Designing a minibinder against a Bacillota GntR-type protein

The target is an HTH gntR-type domain-containing protein from Bacillota, possibly a single domain of it.

Target sequence: MLIFLSPQNPIPFYQQIVEQIRNKICSGEMEPHEALPSIRQLAKELTTSVITTKRAYEELEREGLIYTRAGKGSFVSPVDKAARRKAALNALEVRLRGILEEAIASGIEPDEVKDVFLYVLEELRRQ

Starting minibinder: SKKKKKKLIDEMYEVLDIFLKFYKKVKSKEDKKKLIEELMEKFKEFVKKMGGSPMAKEYVKMMEEMYKEYPDDIDMEDIVDFIKEYLEKLMAQ

Co-folded model of the target and the binder:
């Protein structure tokens, strides 16, 4: 599984893992019922701790993106198109909230952020 | 200062090595649990000396919650690996 952890990223490693696996599941890169690496195998592959990978899998299970079968491991939950769209919109909201908080802290007005967002969105639609 | 922070980080790595060595010599489950809890306290003291950033508090909280929830699954090496993970984030600044 191709996941990259950045020590420079202010987001905790467990959240970096959650975001990347969520994106793989929602994009269809990981198939329904596909087996995830064990918690210890993933910790070894990423050179991180079992505590970190266990927390990441708990969060993914809480989100309904994976399920665990005792003694068998963790697997990709089957998600329908509507659930994938909802998960993608939730991930977008989280990233936008971070951007907005940074902009406001820098003194940018919410209306200015709105105008920039709409300008970029309109530009992307013409492509 | 960067020199003071690096010295504290190096000292924490030494603490991790010492606790791993003691842990291998201890046989009773009660004494093993006591050593893990002592290491966790040493890490909390380290975090306070480093200034107690929001990220550091998140690492402490996560360590304590995971050990409390899974005391039979989480071993000394798992705690040491987690603390090393945090130390590497600090060094990356």
């Amino acid at each position: 599984m191709l996941i990259f952890l950045s020590p420079q990223n202010p987001i905790p490693f467990y959240q970096q893992i959650v975001e990347q696996i969520r994106n793989k599941i929602c994009s269809g890169e990981m198939e329904p019922h596909e087996a995830l690496p064990s918690i210890r195998q993933l910790a070894k592959e990423l050179t991180t701790s079992v505590i970190t990978t266990k927390r990441a899998y708990e969060e993914l299970e809480r989100e309904g993106l994976i399920y665990t079968r005792a003694g068998k491991g963790s697997f990709v939950s089957p998600v329908d198109k509507a659930a994938r769209r909802k998960a993608a919109l939730n991930a977008l909201e989280v990233r936008l909230r971070g951007i907005l908080e940074e902009a406001i802290a820098s003194g940018i007005e919410p209306d200015e952020v709105k105008d920039v967002f709409l300008y970029v969105l309109e530009e992307l639609r013409r492509q | 200062s960067k020199k003071k922070k690096k010295k504290l980080i190096d000292e924490m790595y030494e603490v991790l090595d010492i606790f791993l060595k003691f842990y291998k010599k201890v046989k009773s489950k009660e004494d093993k649990k006591k050593l893990i809890e002592e290491l966790m306290e040493k890490f909390k003291e380290f975090v306070k000396k480093m200034g107690g950033s929001p990220m550091a508090k998140e690492y402490v909280k996560m360590m304590e919650e995971m050990y409390k929830e899974y005391p039979d699954d989480i071993d000394m090496e798992d705690i040491v690996d987690f603390i090393k993970e945090y130390l590497e984030k600090l060094m990356a600044q």

Every structure and change in binding described here is a computational prediction rather than an experimental observation.

1. What does p.Glu85Val do? In the parent, the best design so far, helix 4's Glu85 hydrogen-bonds to target Thr48, Ser49 and Thr52 and rests against Phe13. Result: The variant is strongly disfavored by the calculation, which cannot place it reliably on the target. Valine's side chain makes no hydrogen bonds, so it probably forfeits an anchor in this hydroxyl-rich patch.

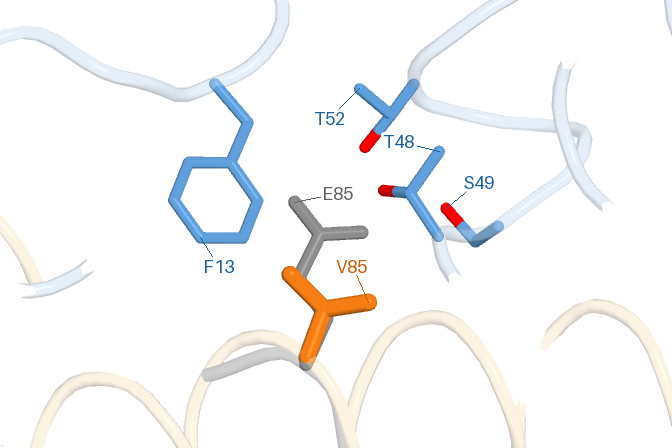
Binder p.Glu85Val laid onto the parent's pose near target Phe13, Thr48, Ser49 and Thr52, with the old side chain gray, the new one orange and target residues blue. These views use one predicted model apiece and draw its polar contacts as dashes; only those that persist from model to model count as bonds in the text.

2. How do p.Asp78Asn, p.Ile79Tyr and p.Asp81Glu fare together? On helix 4, Asp78 forms a salt bridge with target Arg40 and touches Val50, Ile79 grazes target Ile51, and Asp81 lies against target Ser49. Result: The calculation disfavors them. Tyr79 settles against target Ile51, but Glu81 only brushes Ser49, and neutral Asn78 loses the bridge to Arg40. That missing charge pair may contribute.

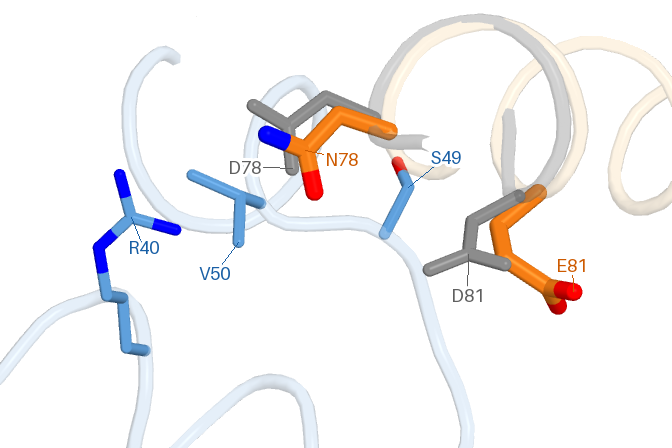
Binder p.Asp78Asn and p.Asp81Glu with target Arg40, Ser49 and Val50.

3. What about p.Met62Glu, p.Tyr70Asp and p.Lys89Gln? Helix 3's Met62 contacts target Tyr14, Ile51 and Arg55, while loop residue Tyr70 touches target Lys54 and hydrogen-bonds to target Glu58. Lys89, on helix 4, bonds to the target backbone at Pro7, Asn9 and Ile11. Result: This set is disfavored. Glu62 pairs with target Arg55 but leaves Tyr14 and Ile51, and Asp70 scarcely reaches Lys54. Gln89 keeps the bonds to target Asn9 and Ile11. Lost nonpolar contact plausibly outweighs the new salt bridge.

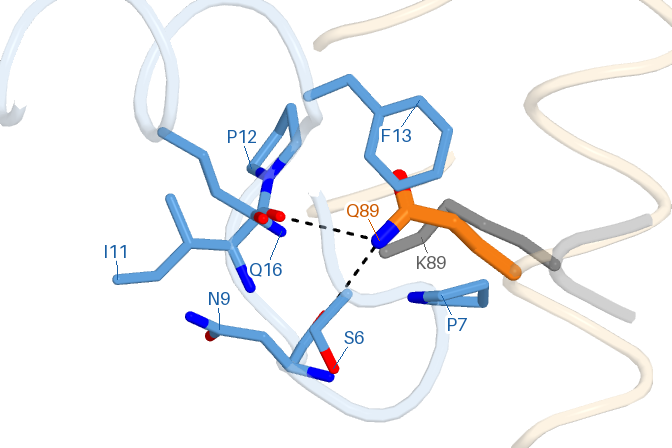
Binder p.Lys89Gln with target Pro7, Asn9, Ile11 and Phe13.

4. How does p.Phe82Gln compare? Helix 4's Phe82 sits against target Ser49 and Ile51. Result: The calculation disfavors the substitution. Gln82 still touches target Ile51 and gains hydrogen bonds to Ser49 and Thr52, but no longer lies snugly against Ser49. The new bonds apparently do not repay the loss of a flat ring.

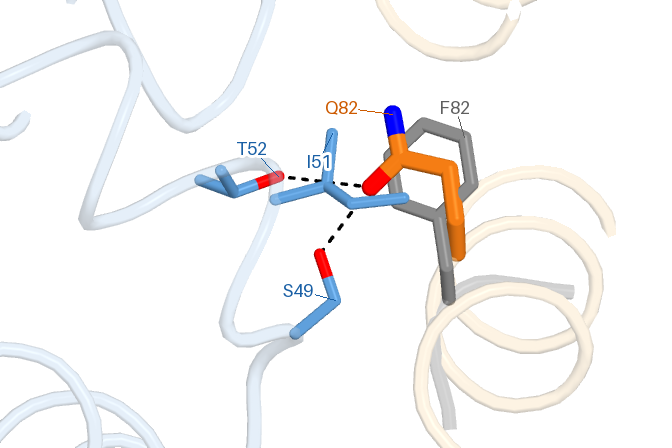
Binder p.Phe82Gln with target Ser49, Ile51 and Thr52.

5. What follows from p.Asp78Val, p.Phe82Leu and p.Ala92Ser? Asp78 pairs with target Arg40, Phe82 covers target Ser49 and Ile51, and Ala92, late in helix 4, touches target Pro7. Result: The variant is heavily disfavored. Val78 keeps only target Val50, Leu82 keeps only Ile51, and Ser92 has no lasting contact. Binder Glu85 also loses a hydrogen bond to target Ser49, so the cost may be spread along the helix.

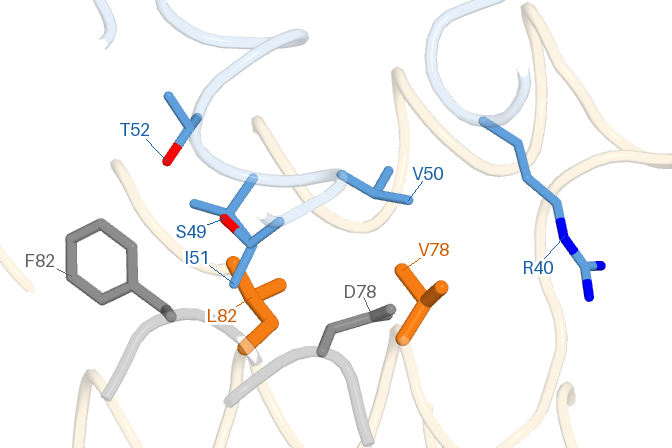
Binder p.Asp78Val and p.Phe82Leu with target Arg40, Ser49, Val50 and Ile51.

6. What happens with p.Glu85Lys? The parent's glutamate accepts hydrogen bonds from target Thr48, Ser49 and Thr52. Result: Lysine is strongly disfavored by the calculation, and no dependable complex emerges. It is long and polar, but its positive tip cannot accept hydrogen bonds. Taken with valine, this suggests that the site needs an acceptor.

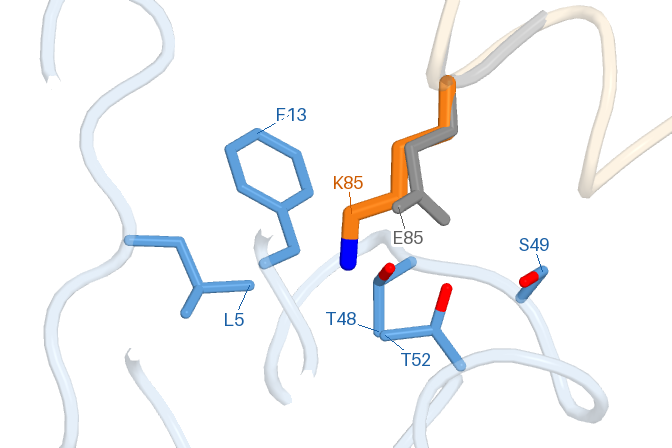
Binder p.Glu85Lys laid onto the parent's pose near target Phe13, Thr48, Ser49 and Thr52.

7. Where do p.Glu58Tyr, p.Met66Gln and p.Glu85Ile lead? On helix 3, binder Glu58 skims target Pro12 and Tyr14, and Met66 contacts target Ile51, Lys54, Arg55 and Glu58. Binder Glu85 holds the hydroxyl patch. Result: The calculation strongly disfavors the trio and leaves its placement uncertain. Losing Glu85 could be explanation enough, so little can be concluded about the other substitutions.

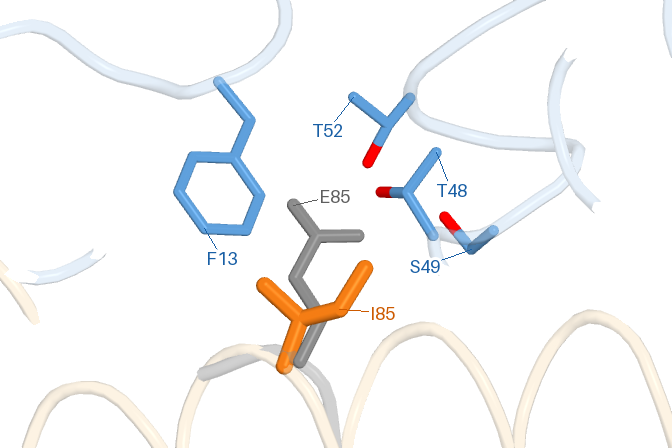
Binder p.Glu85Ile with target Phe13, Thr48, Ser49 and Thr52.

8. What is the effect of p.Met66Phe, p.Ile79Gln and p.Phe82His? All three original residues meet target Ile51, Ile79 only lightly. Met66 also reaches target Lys54, Arg55 and Glu58, and Phe82 touches Ser49. Result: The combination is strongly disfavored. Phe66 lies against target Val50, Ile51 and Lys54, His82 keeps its neighbors and hydrogen-bonds to Ser49, and Gln79 remains peripheral. Binder Tyr70 loses its bond to target Glu58, but these contacts do not explain so large a drop.

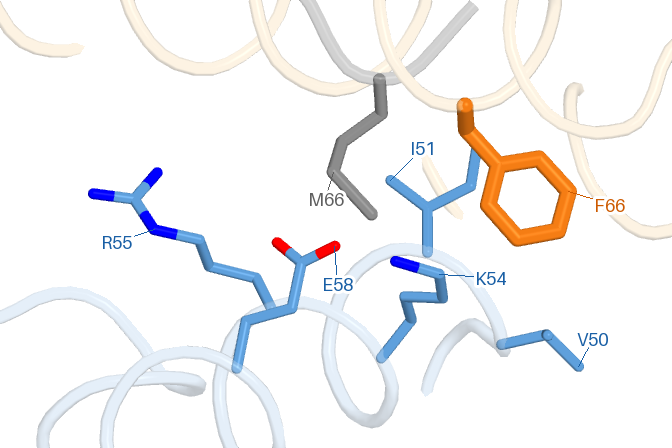
Binder p.Met66Phe with target Val50, Ile51, Lys54, Arg55 and Glu58.

9. How does the calculation treat p.Tyr59Phe, p.Asp81Ala and p.Phe82Thr? Helix 3's Tyr59 grazes target Phe13, Asp81 touches target Ser49, and Phe82 spans Ser49 and Ile51. Result: They are disfavored by a wide margin. Phe59 makes no consistent contact, while Ala81 stays on target Ser49. Thr82 hydrogen-bonds to that serine and touches Ile51, but its smaller side chain may cover them poorly.

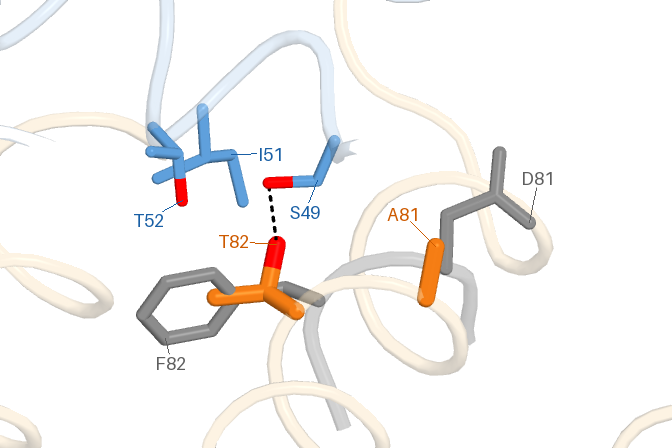
Binder p.Phe82Thr and p.Asp81Ala with target Ser49, Ile51 and Thr52.

10. What do p.Asp81His, p.Phe82Trp and p.Lys89Trp bring? Asp81 and Phe82 both meet target Ser49, while Lys89 bonds to the target's N-terminal loop and leans on Pro7 and Phe13. Result: The calculation strongly disfavors this variant. His81 stays on target Ser49 and Trp82 extends to Thr52, but Trp89 retains only the backbone bond to Asn9. Binder Glu85 loses a bond to target Ser49, so the bulky rings may disturb both polar sites.

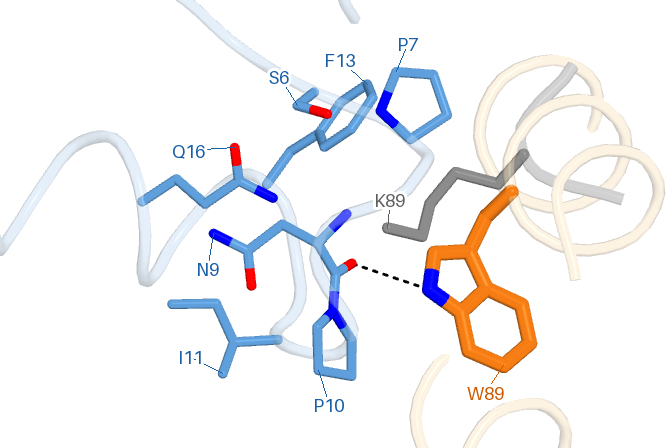
Binder p.Lys89Trp with target Pro7, Asn9, Ile11 and Phe13.

11. What does p.Lys89Gln do alone? Lys89 bonds to the backbone of target Pro7, Asn9 and Ile11 and touches Pro7 and Phe13. Result: The substitution is favored by the calculation, and this variant becomes the parent. Gln89 keeps these contacts except the bond to target Pro7, which binder Gln93 now supplies. Binder Glu58 also gains a bond to target Tyr14. An amide can both donate and accept hydrogen bonds, which may suit exposed backbone. The cost in variant 3 thus probably came from its other substitutions.

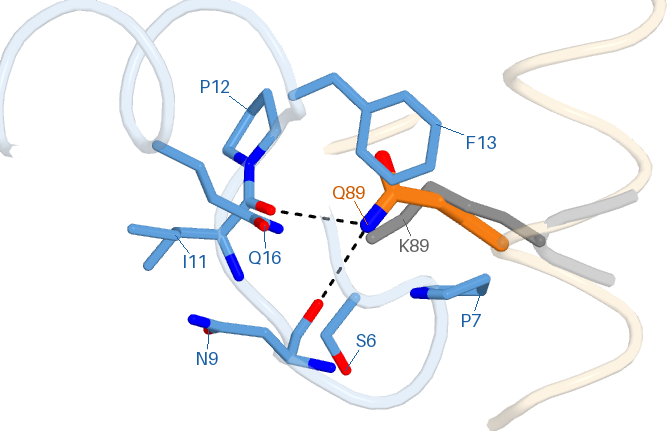
Binder p.Lys89Gln beside target Pro7, Asn9, Ile11 and Phe13.

12. How do p.Asp78Glu, p.Glu85Leu and p.Gln89Arg perform? Asp78 pairs with target Arg40, Glu85 bonds to target Thr48, Ser49 and Thr52, and Gln89 holds the target backbone at Asn9 and Ile11. Result: They are strongly disfavored, with no trustworthy binding arrangement predicted. As with every earlier replacement of Glu85, losing the carboxylate is a likely cause, though all three sites change here.

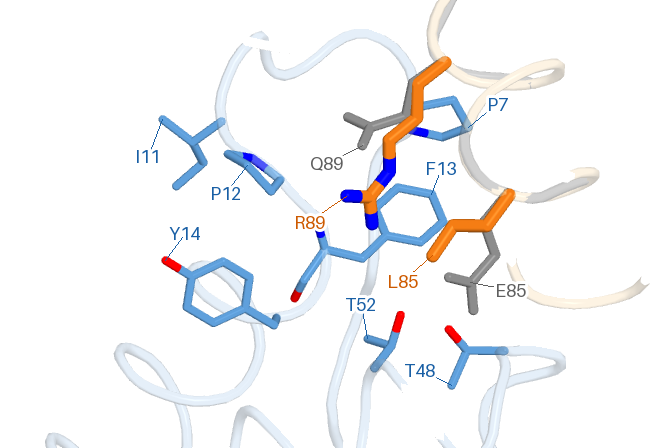
Binder p.Glu85Leu and p.Gln89Arg laid onto the parent's pose near target Pro7, Ile11, Phe13, Thr48 and Thr52.

13. Does p.Asp73Gln matter? Asp73, in the loop before helix 4, makes a backbone hydrogen bond with target Arg40. Result: The calculation is essentially indifferent, and the parent stays. Gln73 keeps the bond, which presumably depends little on the side chain.

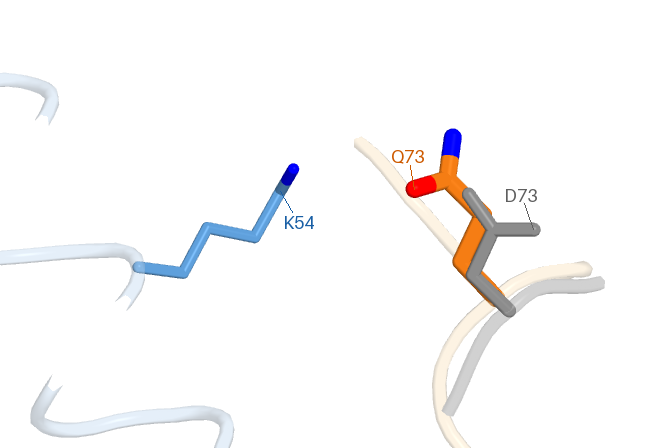
Binder p.Asp73Gln with target Lys54.

14. What comes of p.Asp73Tyr, p.Gln89Lys and p.Ala92Gly? Asp73 has its backbone bond to target Arg40, Gln89 grips the target's N-terminal loop, and Ala92 touches target Pro7 and Gln8. Result: The variant is disfavored. Tyr73 adds contact with target Arg40, Val50 and Lys54, but Lys89, Gly92 and binder Gln93 all let go of target Pro7. A looser hold on that loop, perhaps worsened by glycine's flexibility, may be responsible.

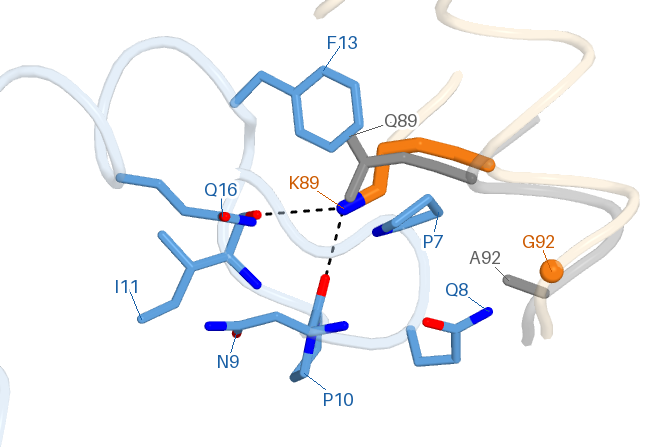
Binder p.Gln89Lys and p.Ala92Gly with target Pro7, Gln8, Asn9, Ile11 and Phe13.

15. How is p.Met66Arg received? Met66 rests against target Ile51, Lys54, Arg55 and Glu58. Result: The calculation disfavors arginine. It forms a salt bridge with target Glu58 but brings its positive charge close to target Arg55, and binder Tyr70 loses its contacts. Repulsion and a disturbed neighboring loop may outweigh the bridge.

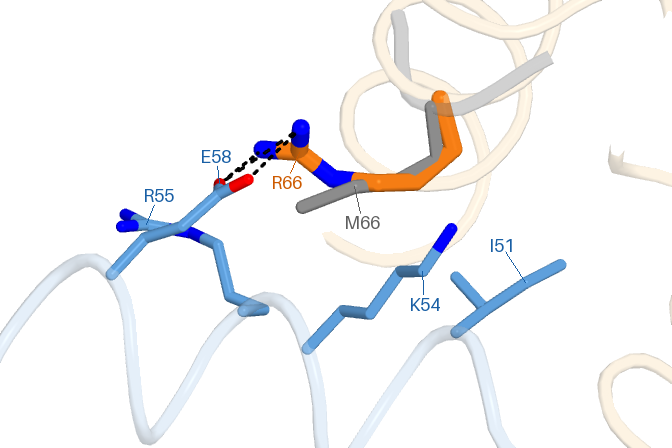
Binder p.Met66Arg with target Ile51, Lys54, Arg55 and Glu58.

16. What about p.Met66Phe, p.Phe82His and p.Glu88Leu? Met66 and Phe82 both touch target Ile51, and helix 4's Glu88 lies against target Pro7. Result: This set is favored by the calculation and is carried forward. Phe66 covers target Val50, Ile51 and Lys54, and His82 adds a hydrogen bond to Ser49 while staying against it and Ile51. Leu88 meets target Pro7 and Phe13, a plausible nonpolar match, and binder Gln89 gains a bond to the target Phe13 backbone. Variant 8 also had Phe66 and His82, so context evidently matters: this one keeps Ile79 and carries Leu88 and Gln89. No single substitution can take the credit.

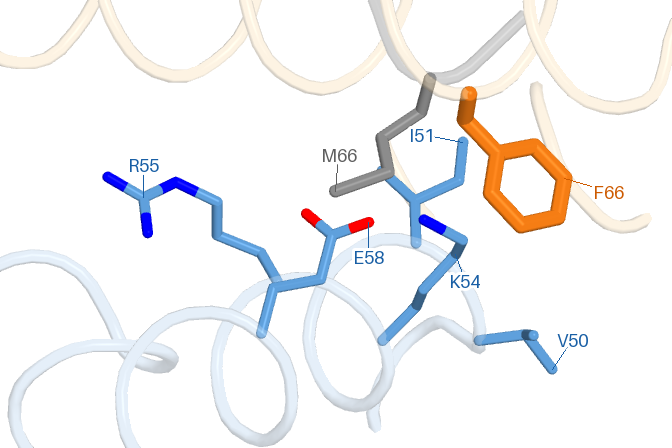
Binder p.Met66Phe beside target Val50, Ile51, Lys54, Arg55 and Glu58.

The best design overall is variant 16, carrying p.Met66Phe, p.Phe82His, p.Glu88Leu and p.Lys89Gln. The calculation favors it over the starting design and is confident of its interface.

Final sequence: SKKKKKKLIDEMYEVLDIFLKFYKKVKSKEDKKKLIEELMEKFKEFVKKMGGSPMAKEYVKMMEEFYKEYPDDIDMEDIVDHIKEYLLQLMAQ

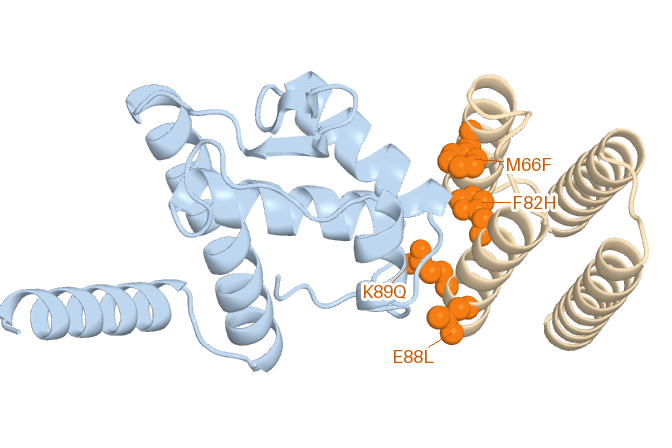
The whole final complex, with the target pale blue, the binder pale orange and side chains that differ from the start as orange spheres.

What does this target want from a binder? Above all, the predictions favor glutamate at binder position 85, accepting hydrogen bonds from target Thr48, Ser49 and Thr52. They also favor glutamine over lysine at 89, along the backbone of the target's N-terminal loop.

With evidence mostly from combined substitutions, they favor aspartate at 78 facing target Arg40, and nonpolar side chains at 62 and 66 around target Ile51, with Tyr70 beside target Lys54. Position 82 appears to suit a modest flat ring, phenylalanine or, in the final context, histidine. Leu88 and Ala92 offer nonpolar cover for target Pro7, while position 73 tolerates aspartate or glutamine.

The predictions argue against nonpolar or positive replacements for Glu85, arginine at 66, and giving up the ring at 82 just to gain hydrogen bonds. More tentatively, they discourage removing the charge at 78, crowding helix 4 with large rings, or replacing Ile79, despite its light contact with the target.